# Designing a minibinder for a strand edge of CTP pyrophosphohydrolase

The edge of a β-sheet poses a double chemical problem. Its backbone amides and carbonyls need hydrogen-bond partners in register, and any strand that supplies them must also fit its side chains among those already there. Here the edge belongs to a CTP pyrophosphohydrolase from Thermaceae, and the partner is an 80-residue minibinder.

Target sequence: MIEFDQNGTRFYYRVAGVAIKEGQVLLCRHPSGSYWVLPGGRVIPREDSKTALRREIREELCLEATIGPLLWVVENFFELNHRIYHELGLYYRMEVPLELSSETFVVLSASIGLEFGWFRLDQLPNLNLQPPFLRQALRNPPTSVEHVVQGEFARKPGSRLV

Starting binder: MSVRIRFRSLNPDADVTNSTVEVINKDGKATEHKATGLGSKREAAVIIPASELRDRPIQVFFKPDDPRARIEVLEVELID

Backbone model:
Amino acid sequence: MIEFDQNGTRFYYRVAGVAIKEGQVLLCRHPSGSYWVLPGGRVIPREDSKTALRREIREELCLEATIGPLLWVVENFFELNHRIYHELGLYYRMEVPLELSSETFVVLSASIGLEFGWFRLDQLPNLNLQPPFLRQALRNPPTSVEHVVQGEFARKPGSRLV
Amino acid sequence: MSVRIRFRSLNPDADVTNSTVEVINKDGKATEHKATGLGSKREAAVIIPASELRDRPIQVFFKPDDPRARIEVLEVELID
Repeated sequence: MIEFDQNGTRFYYRVAGVAIKEGQVLLCRHPSGSYWVLPGGRVIPREDSKTALRREIREELCLEATIGPLLWVVENFFELNHRIYHELGLYYRMEVPLELSSETFVVLSASIGLEFGWFRLDQLPNLNLQPPFLRQALRNPPTSVEHVVQGEFARKPGSRLV
Repeated sequence: MSVRIRFRSLNPDADVTNSTVEVINKDGKATEHKATGLGSKREAAVIIPASELRDRPIQVFFKPDDPRARIEVLEVELID
């Protein structure tokens, strides 16, 4: 795991994949969770980010993804379970050999299951999709990499630490 | 240990108590299970036995008989 705690904040490094087919995006959620995310996971030492994404998709979906261009470099600042997080995320376009379905489905892997589903891009504003910028941005993915800072805990430019 | 999956229809008028649940193992072999209602037509559960969990990862698909149903998974729980 590439993560550490400092000054009440946990940093970690994540990859995620954007699979869009017929105006629908693949999302996942922990079954007891309240929010949806792009499929992906944490990068481990000595692997590059595309390799990490292929590994995570294989582990979570039992499928081999084709990893395309990088779309977003995301710094996501959020609070979860009374802990502040700074997530560095690399979001790639990807193709997965997975048929569209109208229903969600579950993949049971080594430790826990994840719920997956295809969601229409026009329904995303009404979905608890994290990070929130995706709710609009997935309708028009960029043609060149964009840097996004998401969250209210981000330190403002020009601020000084005391 | 087995796994119990609770699910419901987002459409409150749809009946999911007769849903078939398809399990596809790592080798692509499919098995089917019948859901059990949980006190309303809208909510059901299925148990995937421990013997099928040995060949993880597995994919679980919900096939409600009622075409109005829109499935939402509520819980995935390990049970004895």

All structures and binding outcomes here are computed predictions, and none is measured.

In the starting design, binder strand 5 pairs with the target: I58 makes a backbone hydrogen bond with target L108, and V60 with target V106. Binder V3, F61 and F62 add nonpolar contacts along the same stretch, while loop residues R56 and P57 meet target S109 and C62, respectively. Binder strand 6 reaches target E103, V106, E115 and P31. Each variant is made from, and compared with, the best design so far.

## I48→R/F61→L/L74→Y/V76→F

This variant is predicted to bind far more loosely than the starting design. Originally, binder F61 rests on target F105 and binder V76 on target P31, while binder I48 and L74 only graze the surface. The variant cannot be placed reliably on the target, so its contacts are unknown and no single swap can be blamed. The starting design stays.

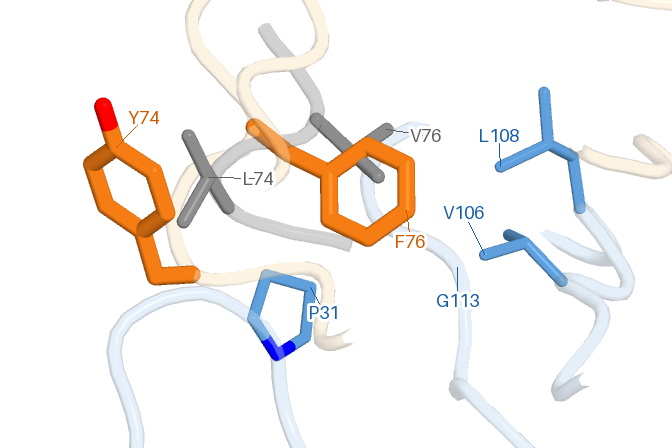
Binder swaps V76→F and L74→Y with target P31, V106, L108 and G113, showing old side chains in gray, new ones in orange and target residues in blue. Dashes in these pictures mark polar contacts in a single prediction; a bond that most other predictions lack is treated as absent in the text.

## E72→D

E72→D keeps predicted affinity at about the baseline. The glutamate, on strand 6, only brushes target R29 and E115, whereas the shorter aspartate forms a salt bridge with R29. The cost of stripping water from both charges may cancel their attraction. The swap is not kept.

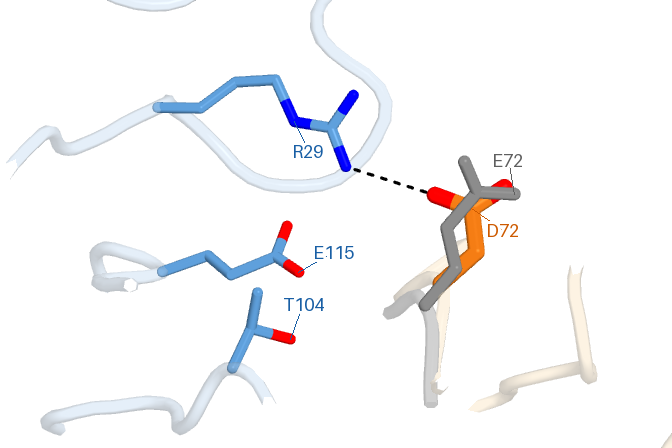
Binder swap E72→D with target R29, T104 and E115.

## I58→V/V60→H/E72→Q

In predicted binding, this variant falls far short of the starting design. Binder I58 and V60 both lie against target L108. The swaps shorten one and give the other a polar ring, plausibly spoiling that nonpolar fit, although no dependable complex emerges to confirm it. All three swaps are dropped.

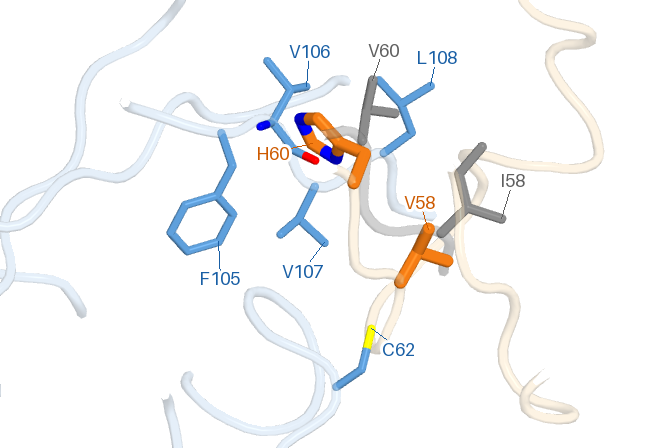
Binder swaps V60→H and I58→V, laid onto the earlier design's pose, with target V106, V107 and L108.

## P57→W/F62→V/A69→K

Predicted binding worsens with these swaps, and they are discarded. Binder P57 had touched target C62, binder F62 had covered target V106, and binder A69 had skimmed target E103. Losing proline's rigidity or phenylalanine's reach could matter, but the new arrangement is too uncertain to tell.

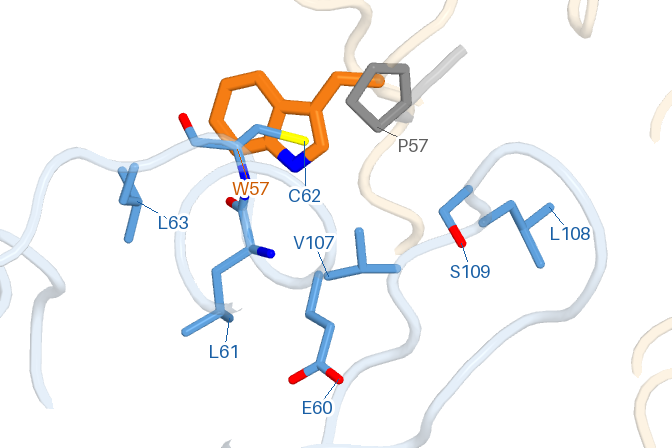
Binder swap P57→W, laid onto the earlier design's pose, with target L61, C62, L63 and L108.

## V3→A/Q59→V/L74→F/V76→S

This binder is expected to be looser than the starting design. Alanine and serine offer less nonpolar surface where the valines met target L108 and P31, and valine cannot reproduce the side-chain hydrogen bond from binder Q59 to the backbone of target L61. With no clear placement for the variant, these remain possible causes. None of the swaps is retained.

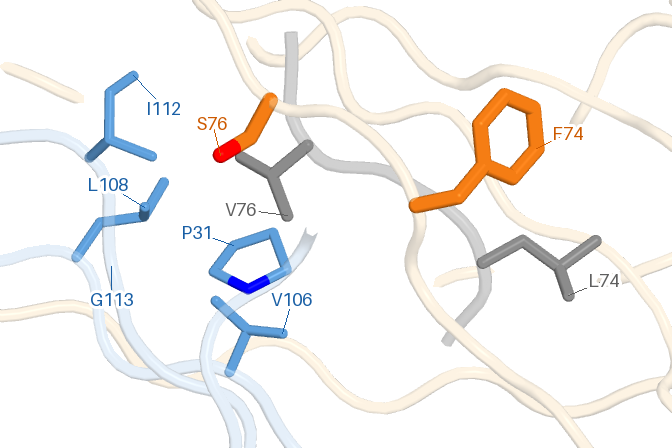
Binder swaps V76→S and L74→F with target P31, V106, L108 and I112.

## R56→F/F62→K/R70→Y

Against the starting design, these swaps sharply lower predicted affinity and are rejected. Binder R56 had donated hydrogen bonds to the backbone of target S109 and A110, which a phenyl ring cannot do. Lysine at binder position 62 would also bring charge beside nonpolar target V106. Either might explain why no well-defined complex is found.

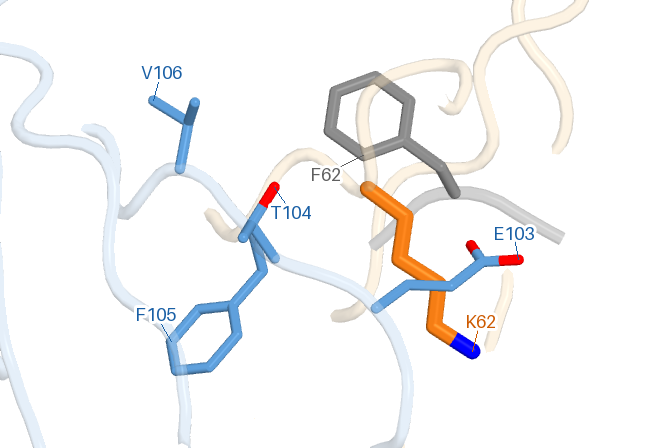
Binder swap F62→K with target E103, T104, F105 and V106.

## V60→Y/F62→L/A69→N/I71→K

This variant greatly underperforms the starting design in modelled binding. Binder V60 and F62, both neighbours of target V106, change shape, and binder I71, which lay against target E103, becomes charged. Tyrosine may crowd the paired strands, but the new contacts are unresolved. The starting design stands.

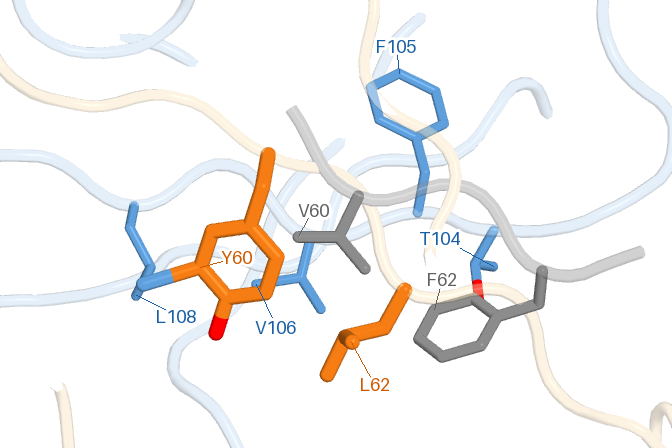
Binder swaps V60→Y and F62→L with target T104, F105, V106 and L108.

## P57→V/V60→L/F62→Y

Computed binding worsens greatly, and these swaps are set aside. The original residues contact target C62, V106 and L108. Their replacements remain largely nonpolar, yet the binder finds no convincing position, suggesting that shape matters here as well as hydrophobicity.

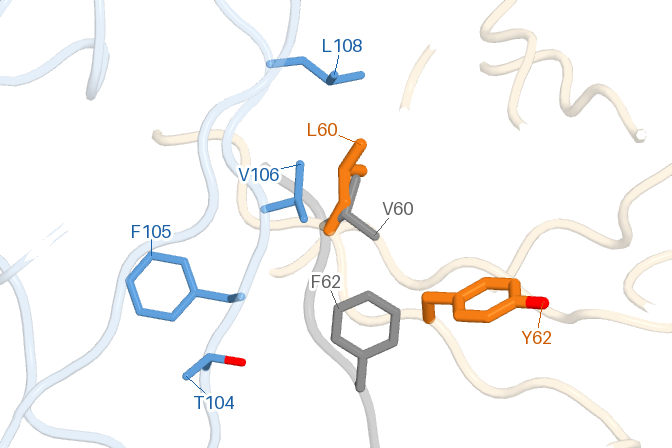
Binder swaps V60→L and F62→Y with target T104, F105, V106 and L108.

## V60→T

With V60→T alone, the binder is predicted to be far looser. Valine pairs its backbone with target V106 and nestles its side chain against target V106 and L108. Threonine has nearly the same shape, with a hydroxyl replacing a methyl, but gives no trustworthy complex. The likely reason is the cost of burying a hydroxyl among hydrocarbons. Valine stays.

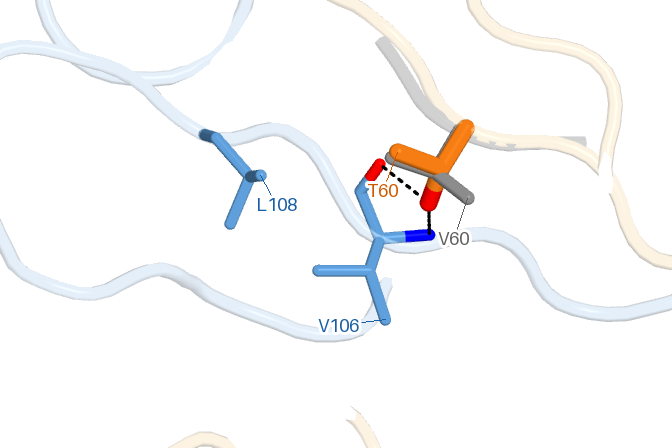
Binder swap V60→T with target V106 and L108.

## Q59→R

Relative to the starting design, Q59→R raises predicted affinity. Glutamine on strand 5 hydrogen-bonds to the backbone of target L61, whereas arginine makes only glancing contact with target L61, L63, L98, V106 and V107. Its longer chain may reach more of this surface, but the contacts do not clearly explain the gain. The swap is carried forward.

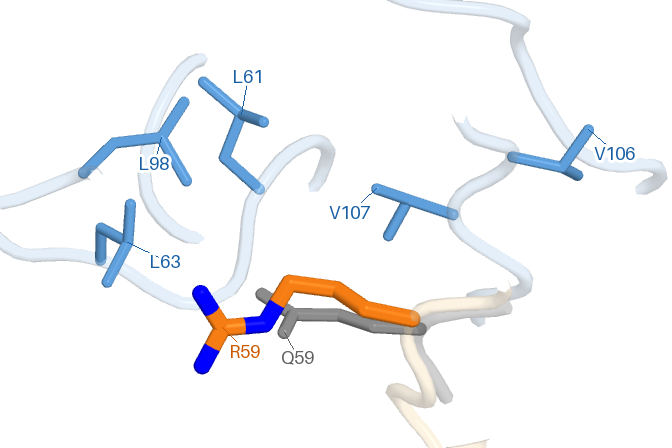
Binder swap Q59→R with target L61, L63, L98, V106 and V107.

## I58→L

The I58→L variant outperforms the best design so far in predicted binding. Like isoleucine, leucine makes a backbone hydrogen bond with target L108 and leans against it. Moving the side-chain branch outward may ease the fit, though the unchanged contacts cannot establish this. The binder now carries L58 and R59.

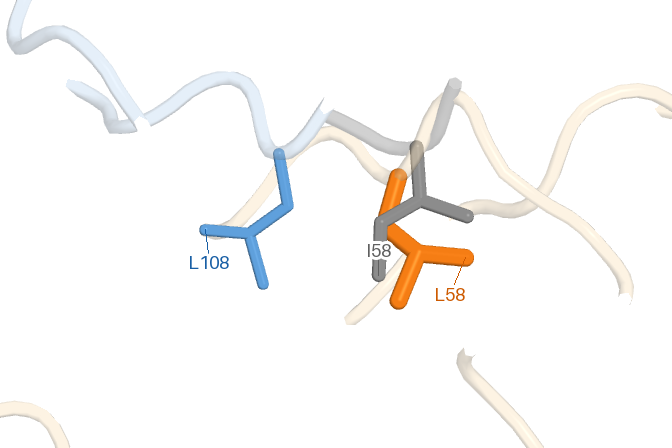
Binder swap I58→L with target L108.

## L78→V

Predicted binding roughly holds with L78→V. Neither residue at this strand 6 position makes lasting contact with the target, which is consistent with the lack of effect. Leucine is retained.

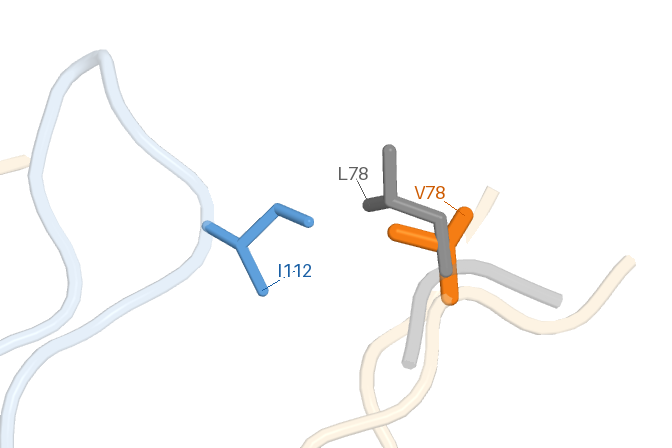
Binder swap L78→V with target I112.

## D65→K/E72→R/D80→N

This binder is predicted to be tighter than the best design so far. Where E72 lightly touched target R29 and E115, binder R72 lies against target W36 and F119, aromatic rings that suit a flat, positive guanidinium group. Backbone hydrogen bonds also appear from binder I71 to target T104 and from binder V73 to target R29.

Binder loop positions 65 and 80 have no steady target contact before or after. E72→R is therefore a tempting explanation, but every swap here removes a negative charge and none is tested alone. All three are carried forward.

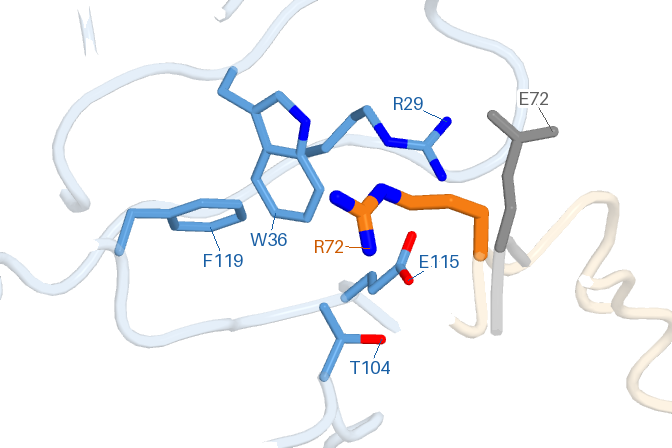
Binder swap E72→R with target R29, W36, E115 and F119.

## L58→F/V60→I/L74→M/E75→Q

These swaps take predicted affinity far below the new baseline and are dropped. Binder L74 and E75 had only fleeting contact around target P31, while binder L58 and V60 sat directly against target L108. Enlarging that pair might push the strands apart, but no reliable structure is available to check this.

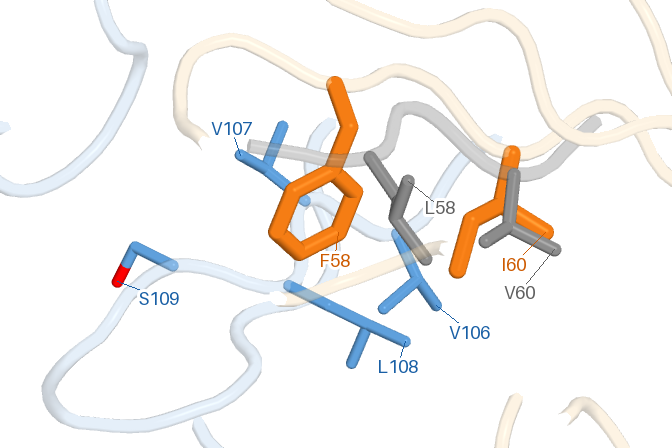
Binder swaps V60→I and L58→F, laid onto the earlier design's pose, with target V106, V107, L108 and S109.

## F62→Y

In computed binding, the F62→Y variant trails the best design so far by a wide margin. Phenylalanine contacts target V106, whereas tyrosine meets target T104 instead. Binder L78 gains contact with target I112, but binder R59 loses a hydrogen bond that it makes to the backbone of target L61 in the parent design. The added hydroxyl may displace the ring and shift the binder. The swap is not kept.

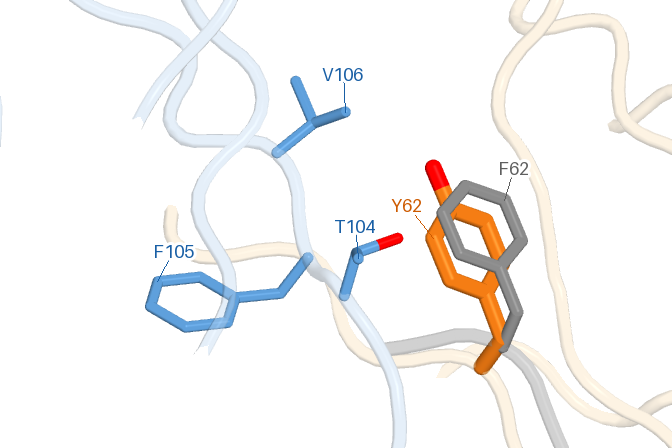
Binder swap F62→Y with target T104, F105 and V106.

## T20→I/F62→M/V73→A/L74→E

Predicted binding improves with these swaps. Binder M62 only skims target E103 and V106. Binder A73 keeps the backbone hydrogen bonds to target R29 and E115 and still rests on target P31 and E115, but gives up valine's contact with target V106. Binder E74 lightly touches target R29, P31 and S32, and binder I20, on strand 2, makes no steady contact.

Elsewhere, binder V60 loses its packing against target V106 while binder I5 gains it, and binder R59 trades its hydrogen bond to target L61 for contact with target F105. Smaller or more flexible side chains may let the interface resettle, though no swap can be credited individually. All four are kept.

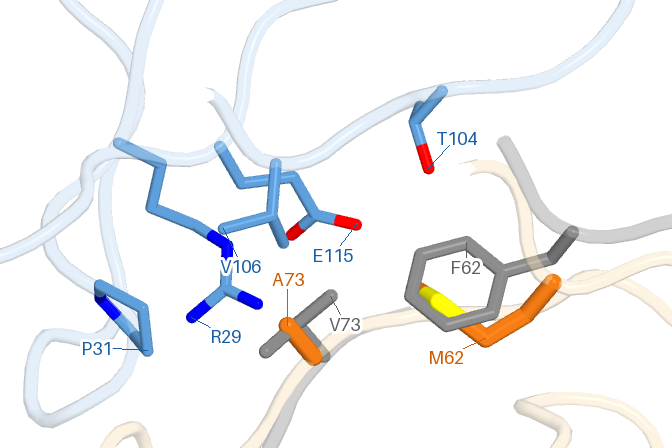
Binder swaps V73→A and F62→M with target R29, P31, T104, V106 and E115.

## The resulting design

The best design overall carries T20→I/I58→L/Q59→R/F62→M/D65→K/E72→R/V73→A/L74→E/D80→N. It is predicted to bind far better than the starting design, and its interface is modelled with confidence.

Final binder: MSVRIRFRSLNPDADVTNSIVEVINKDGKATEHKATGLGSKREAAVIIPASELRDRPLRVFMKPKDPRARIRAEEVELIN

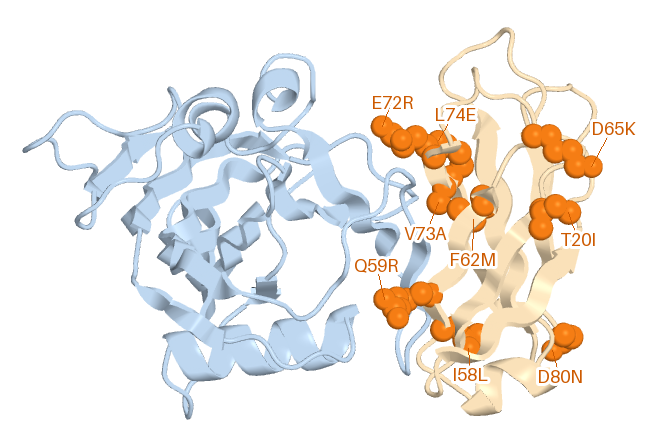
The final complex, with the target in pale blue, the binder in pale orange and side chains that differ from the start as orange spheres.

## What this target wants from a binder

The predictions favor a strand whose backbone pairs with target L108 and V106 through binder positions 58 and 60. Leucine is preferred to isoleucine at 58, and valine suits 60. Threonine there is very costly, and every combination that replaces this valine also fares far worse. Around the pairing, the favored design sets binder V3 against target L108, binder I5 against target V106, and binder R59 and F61 against target F105. Binder R56 and P57 extend the interface to target S109 and C62.

On strand 6, the predictions favor backbone hydrogen bonds from binder positions 71 and 73 to target T104, R29 and E115, with small nonpolar side chains at binder 73 and 76 beside target P31. Arginine at binder 72, facing target W36, and methionine at binder 62 belong to favorable combinations, though neither is tested alone. The clearest things to avoid are hydroxyl groups at binder positions 60 and 62. Extra bulk at binder 58 or 60 also looks risky, on the weaker evidence of combined swaps.